# Mutating a nanobody against an SCP2 domain

The target was a bacterial SCP2 sterol-binding domain-containing protein: MDLTEVKQIIERLERDFNPEVAKDLDVVIQYHISGEDSGDYKIRIKDRTCKIDKGIHDSPNVTISMADKTWLGLFNNTVNPMLAFTTKKIKVKGDFSLAMNIQKIFTP

The starting nanobody, numbered sequentially rather than by an antibody scheme, was: QVQLVESGGGSVQPGGSLRLSCVVSGYTPNLVYRGWFRQVPGKGLEWVSGIFVRSGSTYYADSVKGRFTISQDNAKNTVYLQMNSLKPEDTAMYYCAAVYRDRRTGDYTAYWGKGTQVTVSS

The predicted pose of the binder on its target:
Amino acid sequence: MDLTEVKQIIERLERDFNPEVAKDLDVVIQYHISGEDSGDYKIRIKDRTCKIDKGIHDSPNVTISMADKTWLGLFNNTVNPMLAFTTKKIKVKGDFSLAMNIQKIFTP
Amino acid sequence: QVQLVESGGGSVQPGGSLRLSCVVSGYTPNLVYRGWFRQVPGKGLEWVSGIFVRSGSTYYADSVKGRFTISQDNAKNTVYLQMNSLKPEDTAMYYCAAVYRDRRTGDYTAYWGKGTQVTVSS
């Protein structure tokens, strides 16, 4: 039930991508994940499709940084995103409105 | 430099109402977000509600939807929380926070108030 690894987050995002919510999007979301299960992930959303790859994009629309345990907590409902943001557990650079809408984009 | 001061807390019976205010003083040229948070003794901090300054968009925790209303008066640098139909479970210290975008770094910085107590009991 609860997620324990970042790869499960990636699988969940791929599974739950909602093309209709994303129909007008042409964006790149960059994640920088720290901790034991660290990694850099870029999510390219265009033409109602989503592609998630490891790596760093040159010019993302938004960059979101957090610890692996924080990202897991968001999916396990043990971390509130606004509390995490205001206490700096989640850092956001760039298009803040896009960051606010990520949950909607990845809801089946 | 930046200070947040909450007011409007107090004691009220179940079903009653209170209006909290939070005034931000000091220079805040890129204020982005104002939020209300609460803490019950012995529990962690819980997000209650927030408003994005530029868009006016409002957000609420499920536990308060339909009962609480957040609003802002940007001319007075003030955010409000109208709390209606109060329940004993709403008893907590209420904090406001303000988030601005730091021009030098591009990072977001949060400032917190000292809190105002809300007590809901018979």
């Amino acid at each position: 039930m609860d997620l324990t690894e970042v790869k499960q987050i990636i699988e969940r995002l791929e599974r739950d991508f909602n093309p209709e919510v994303a129909k007008d999007l042409d964006v790149v979301i960059q994640y920088h994940i720290s901790g034991e299960d660290s990694g850099d992930y870029k999510i390219r959303i265009k033409d109602r499709t989503c592609k998630i790859d490891k790596g760093i994009h040159d010019s993302p629309n938004v960059t979101i940084s957090m610890a692996d345990k924080t990202w897991l907590g968001l999916f396990n409902n043990t971390v509130n995103p606004m509390l995490a943001f205001t206490t700096k557990k989640i850092k956001v650079k760039g298009d803040f409105s896009l960051a606010m809408n990520i949950q909607k984009i990845f809801t089946p | 430099q930046v200070q947040l001061v909450e007011s409007g807390g107090g004691s009220v019976q179940p079903g009653g109402s209170l209006r909290l205010s939070c005034v931000v003083s000091g220079y805040t040229p890129n204020l982005v977000y104002r939020g209300w948070f609460r803490q019950v003794p012995g529990k962690g901090l819980e997000w209650v509600s927030g408003i994005f300054v530029r868009s006016g968009s409002t957000y609420y925790a499920d536990s308060v939807k339909g009962r609480f209303t957040i609003s802002q008066d940007n001319a007075k640098n003030t955010v409000y929380l109208q709390m209606n139909s109060l329940k004993p479970e709403d008893t907590a210290m209420y904090y406001c926070a303000a988030v601005y975008r730091d021009r030098r770094t591009g990072d977001y910085t949060a400032y917190w108030g000292k809190g105002t107590q809300v007590t809901v009991s018979s």

All structures and binding effects here were computed, not measured, and could be mistaken.

## 1. D107A

The binder's Asp107, in CDR3, formed a salt bridge with the target's Lys93. D107A was predicted to yield a looser binder, with no reliable placement on the target. Alanine probably offered too little, having neither the charge to pair with lysine nor the length to lie along it.

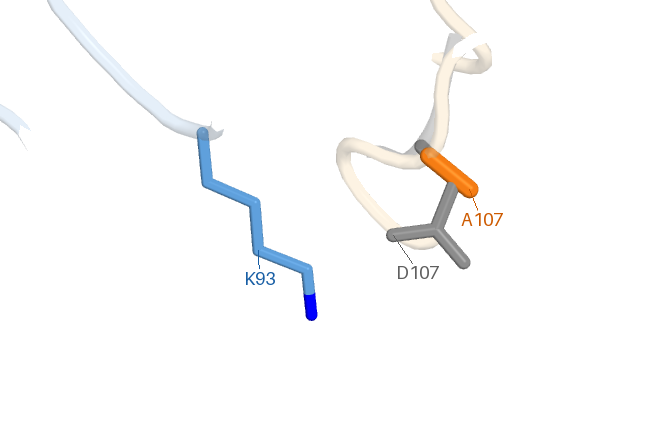
D107A overlaid on the parent's pose near target Lys93, with the old side chain gray, the new one orange and the target blue. Throughout, dashed lines are the polar contacts of just the one model drawn; the description keeps to bonds found in a majority of the models.

## 2. Y108L/A110S

In CDR3, Tyr108 rested against target Phe85, Val92 and Phe96, and Ala110 against target Thr86. The Y108L/A110S variant showed poorer predicted binding, and its pose was uncertain. Leucine may have fitted the patch badly, or serine's hydroxyl may have been unwelcome.

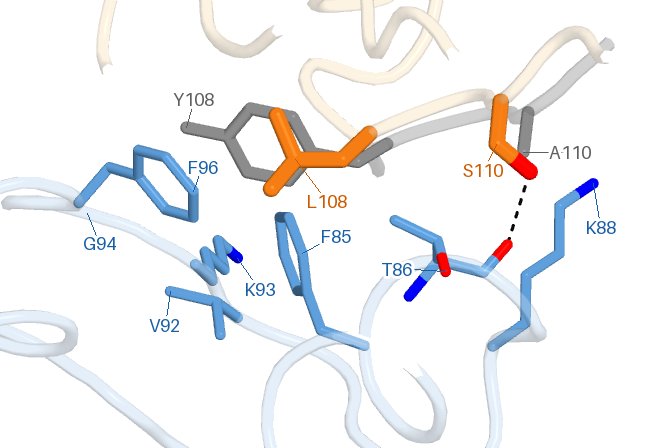
Y108L/A110S near target Phe85, Thr86, Val92 and Phe96.

## 3. V99L/Y108M

Val99, also in CDR3, shared target Phe85 with Tyr108. Against the target, V99L/Y108M was predicted to perform worse than the parent and could not be placed with confidence. Both new side chains were hydrophobic, so greasiness alone seemed insufficient here.

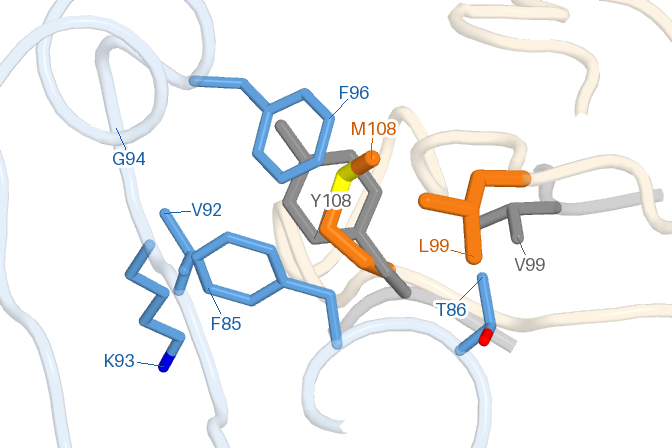
V99L/Y108M near target Phe85, Val92 and Phe96.

## 4. D107Q/T109D

This candidate changed Asp107, the partner of target Lys93, and Thr109, which had no lasting contact. D107Q/T109D gave a binder computed to be equivalent to the parent, and was not kept.

Gln107 lay against Lys93, Asp109 formed a salt bridge with target Lys88, and the binder's Tyr108 gained a backbone hydrogen bond with target Val92. These gains may have offset the lost charge pair.

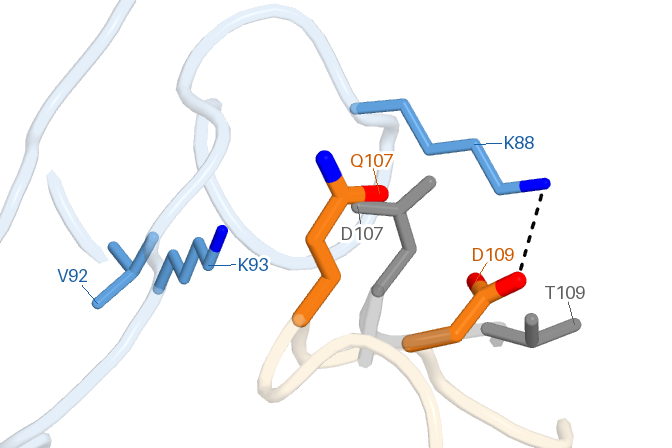
D107Q/T109D near target Lys88, Val92 and Lys93.

## 5. A110W

Ala110 set its methyl group against target Thr86. The A110W variant showed weaker modelled binding and had no dependable pose. Tryptophan was probably too large for the space beside that target helix.

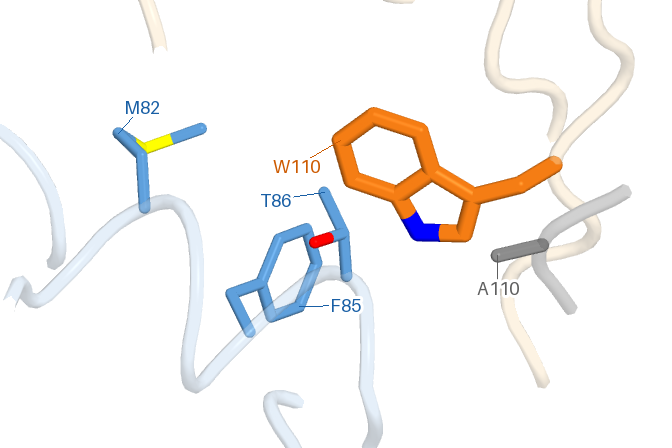
A110W near target Met82, Phe85 and Thr86.

## 6. A110Y

Next, the same alanine beside target Thr86 became tyrosine. A110Y was predicted to perform worse than the parent, again with an uncertain pose. The two aromatic substitutions together suggested little room at this position.

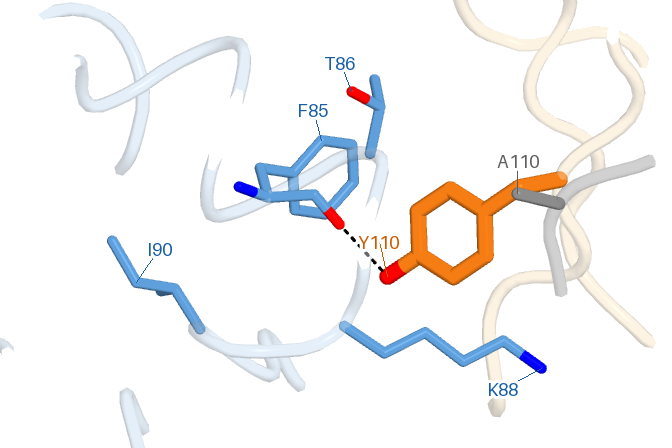
A110Y near target Phe85, Thr86, Lys88 and Ile90.

## 7. T105S/D107W/T109G

In CDR3, Thr105 grazed target Lys93, Asp107 paired with it, and Thr109 made no regular contact. T105S/D107W/T109G yielded a binder predicted to match the parent, which stayed in place.

Trp107 spread across target Lys91, Val92 and Lys93, while Ser105 and Gly109 contributed little contact. The binder's Tyr108 and Trp112 gained hydrogen bonds to the backbone of target Val92 and Thr86, respectively. The salt bridge appeared replaceable when other contacts made up for it.

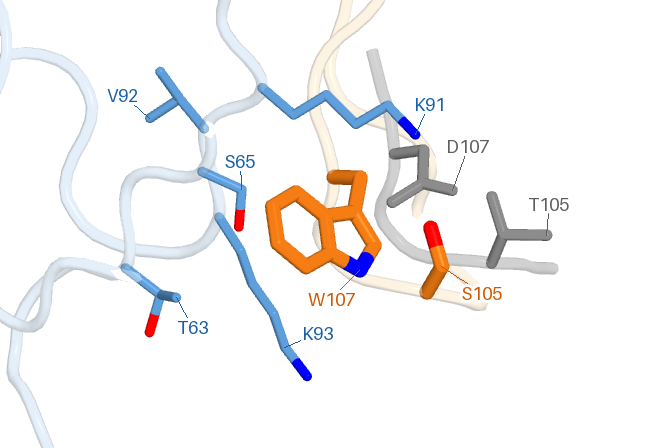
D107W and T105S near target Lys91, Val92 and Lys93.

## 8. Y33R

Tyr33, in CDR1, leaned on target Met82. The Y33R variant showed poorer computed binding, and its position on the target was unclear. Methionine suits an aromatic neighbor, and arginine likely brought charge to a surface unable to accommodate it.

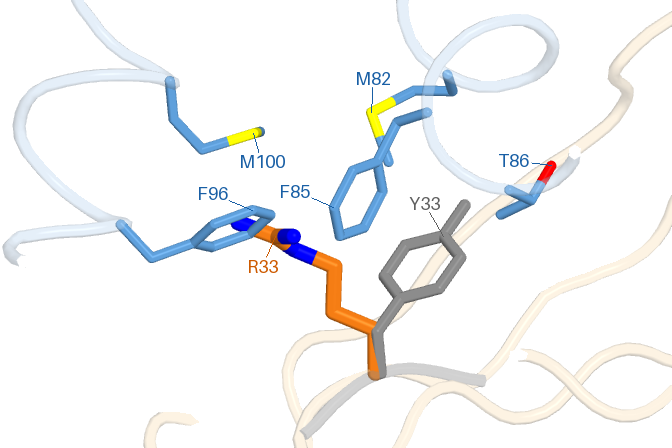
Y33R overlaid on the parent's pose near target Met82, Phe96 and Met100.

## 9. Y59G

Tyr59, in CDR2, had no persistent contact with the target. Y59G was predicted to perform on par with the parent and was set aside. Glycine made no lasting contact either, so the ring seemed to contribute little in this parent.

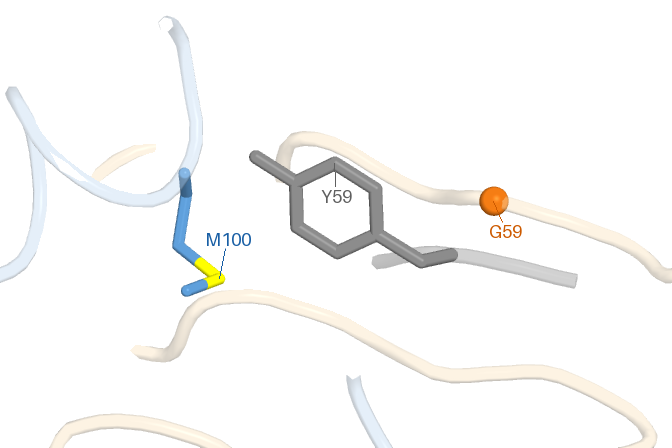
Y59G near target Met100.

## 10. Y59P

The same uninvolved Tyr59 became proline. Y59P was expected to yield a looser binder, and no convincing pose emerged. Since glycine had been tolerated, the likely cause was proline's constrained backbone and missing amide hydrogen disturbing the nanobody locally.

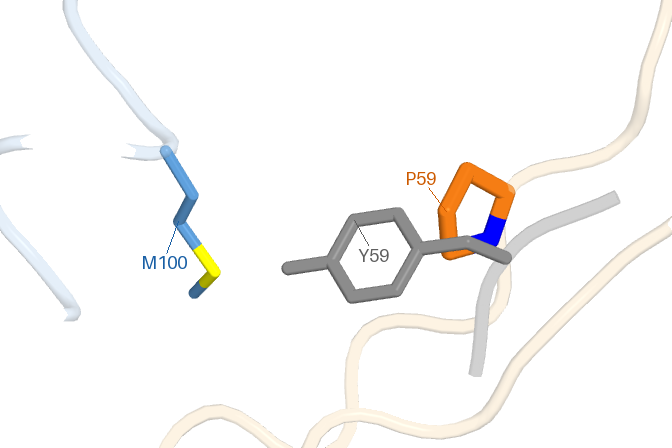
Y59P near target Met100.

## 11. Y59R

Tyr59, still without a regular target partner, now became arginine. The Y59R variant showed better predicted binding and became the parent. Arg59 sat close to target Lys104, a pairing of like charges that would normally repel, so the contacts did not explain the gain.

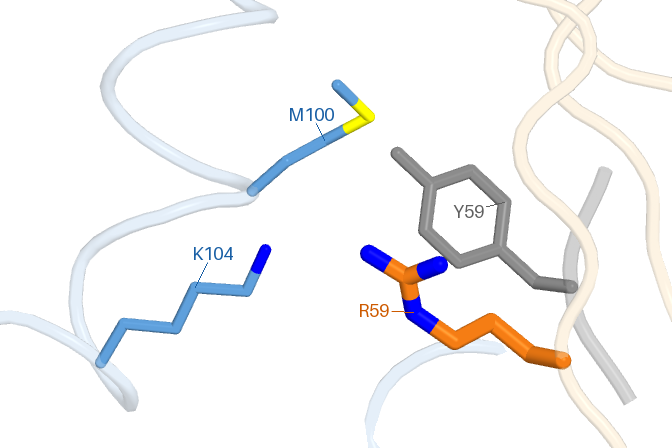
Y59R near target Met100 and Lys104.

## 12. Y33R/Y108K

Tyr33 contacted target Met82. In this parent, Tyr108 lay against target Phe85, Val92 and Phe96 and hydrogen-bonded to the backbone of Gly94 and Phe96. Y33R/Y108K was predicted to perform far worse than the parent, with no trustworthy pose.

Placing positive charges against largely hydrophobic surface was probably costly. Y33R had already been unfavorable alone, and lysine's share could not be separated.

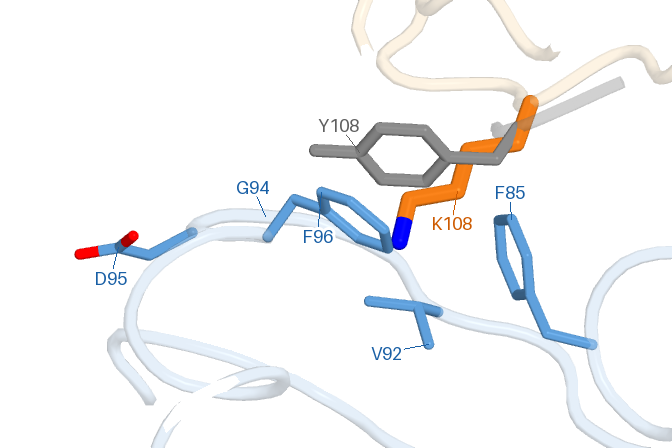
Y108K overlaid on the parent's pose near target Phe85, Val92, Gly94 and Phe96.

## 13. G106D

Gly106, in CDR3, only brushed target Val92, Lys93 and Gly94. G106D gave a binder modelled as equivalent to the parent, and was not adopted. Asp106 settled against Lys93 and Gly94 and made a backbone hydrogen bond with Gly94, but these contacts brought no evident benefit.

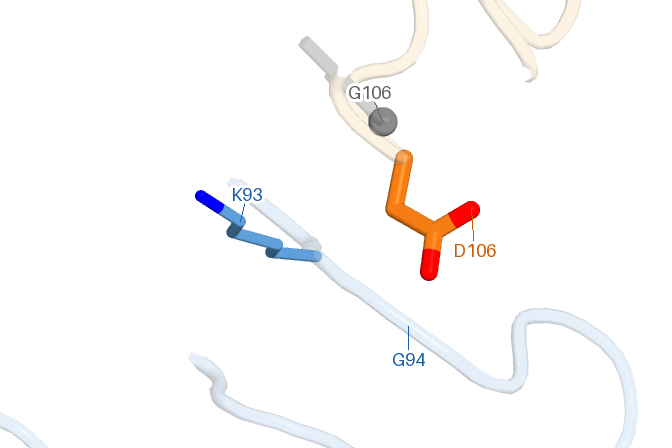
G106D near target Lys93 and Gly94.

## 14. V32L/R101N/Y108N

Val32, in CDR1, touched target Phe96, and Arg101, in CDR3, skimmed target Gly94. Tyr108 covered target Phe85, Val92 and Phe96 while bonding to the backbone of Gly94 and Phe96. The V32L/R101N/Y108N variant showed stronger predicted binding, and all three mutations were carried forward.

Leu32 and the binder's Asn101 kept their predecessors' contacts. Asn108 retained the three hydrophobic neighbors and hydrogen-bonded to the backbone of target Val92 and Gly94. Elsewhere, Tyr33 reached target Phe96, and Arg59 bonded to target Asn101 and the backbone of Met100.

A compact amide may have suited this exposed target backbone better than leucine, methionine or lysine, though no candidate changed position 108 alone.

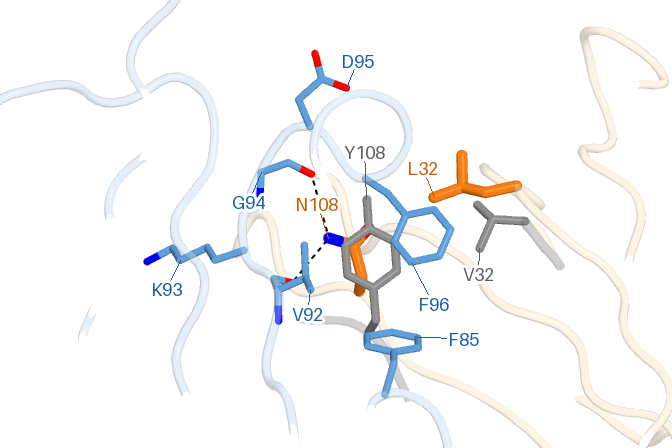
Y108N and V32L near target Phe85, Val92, Gly94 and Phe96.

## 15. L32V

This mutation returned Leu32, beside target Phe96, to valine. L32V was predicted to outperform the parent and replaced it.

Val32 kept the Phe96 contact, and the binder's Asn101 gained a hydrogen bond to the backbone of target Gly94. The smaller side chain may have let the loops settle more closely. The previous gain therefore seemed to come from R101N, Y108N or both.

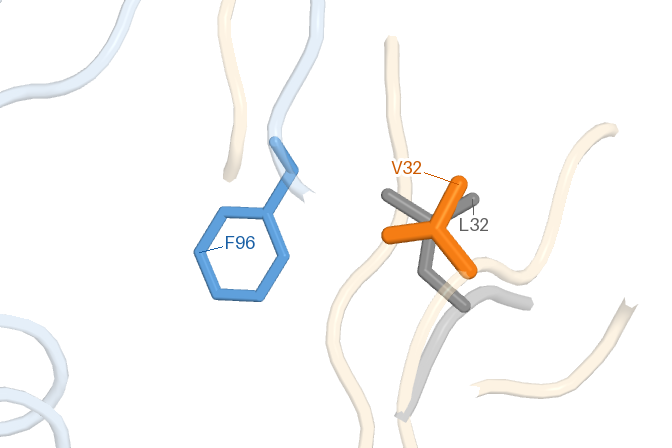
L32V near target Phe96.

## 16. G106D

By now, Gly106 had its own backbone hydrogen bond with target Gly94. G106D again yielded a binder computed to equal the parent, so glycine stayed. Asp106 preserved the bond and rested against target Lys93 and Gly94, suggesting that the backbone mattered more here than the side chain.

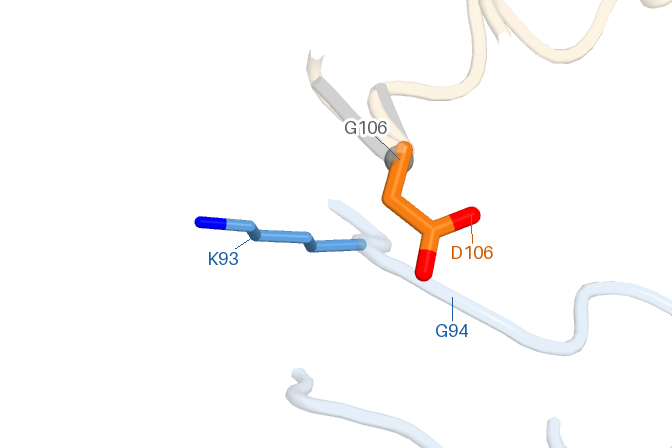
G106D near target Lys93 and Gly94.

## 17. V99I/D107F

Val99 now contacted target Phe85 and Phe96, while Asp107 only lightly touched target Val92 and Lys93. The V99I/D107F variant showed much poorer predicted binding.

Ile99 kept both phenylalanines and Phe107 lay against Lys93, but the binder's Ala110 lost target Thr86. Extra bulk at 99 may have shifted CDR3. Tryptophan had been tolerated at 107 in an earlier combination, although that did not clear phenylalanine of blame.

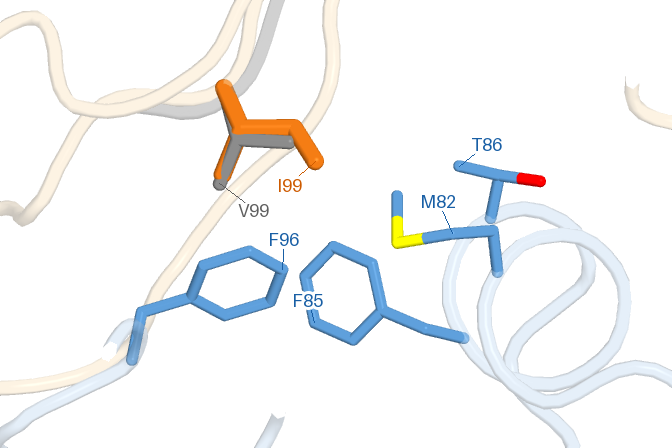
V99I near target Met82, Phe85, Thr86 and Phe96.

## 18. V99D

Val99, against target Phe85 and Phe96, was next changed alone. V99D was predicted to perform far worse than the parent and lacked a credible pose. Aspartate would have had to shed water beside aromatic rings offering no compensating charge, a likely reason for the large loss.

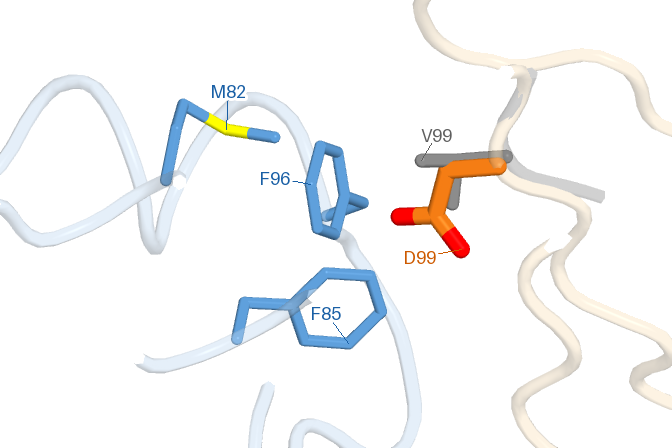
V99D overlaid on the parent's pose near target Met82, Phe85 and Phe96.

## 19. F52L/R59Y

In CDR2, Phe52 contacted target Phe96, Ser97 and Met100. Arg59 hydrogen-bonded to target Asn101 and the Met100 backbone, with target Lys104 nearby. F52L/R59Y was predicted to yield a tighter binder, and both mutations were kept.

Leu52 gave up Phe96 but retained Ser97 and Met100, and the binder's Tyr33 now reached Met100 too. Tyr59 lay against Met100 and Lys104 and kept a hydrogen bond to target Asn101. Removing the like-charge pairing may have helped, as may the smaller residue at 52. Tyrosine had been idle at 59 in the starting design, so its value apparently depended on its surroundings.

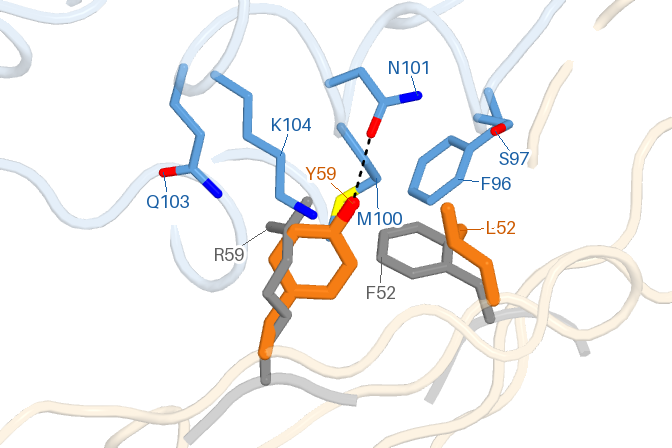
F52L/R59Y near target Phe96, Ser97, Met100, Asn101 and Lys104.

## What this target wants from a binder

The best design was candidate 19: QVQLVESGGGSVQPGGSLRLSCVVSGYTPNLVYRGWFRQVPGKGLEWVSGILVRSGSTYYADSVKGRFTISQDNAKNTVYLQMNSLKPEDTAMYYCAAVYNDRRTGDNTAYWGKGTQVTVSS

It differed from the start by F52L/R101N/Y108N, had a confidently modelled interface and was predicted to bind far better.

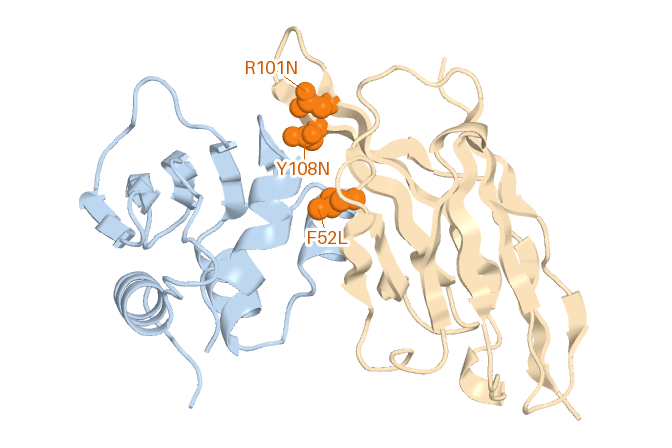
The final complex, with the target pale blue, the binder pale orange and side chains that differ from the start as orange spheres.

The predictions favored close-fitting hydrophobic cover for the target's helical surface. Binder Val99 met Phe85 and Phe96, Val32 met Phe96, and Tyr33 spanned Met82, Phe96 and Met100. In CDR2, Leu52 and Tyr59 covered Met100, with the tyrosine also bonding to target Asn101. Framework residues Phe37, Leu45, Trp47 and Trp112, never mutated, together covered target Asn80, Met82, Leu83 and Thr86.

Along target Val92 and Gly94, the predictions favored hydrogen bonds to the backbone, supplied by the binder's Asn101, Asn108 and the main chain of Gly106. Extra contacts with target Lys88 and Lys93 brought no net predicted gain.

They disfavored charge against the hydrophobic patch, as with arginine at binder position 33 or aspartate at 99, along with aromatic bulk at 110 and proline at 59. Alanine at 107 hurt in the starting design, and valine was preferred to leucine at 32. Larger hydrophobic residues at 99, and leucine, methionine or lysine at 108, also looked unpromising, though they were tested only in combinations.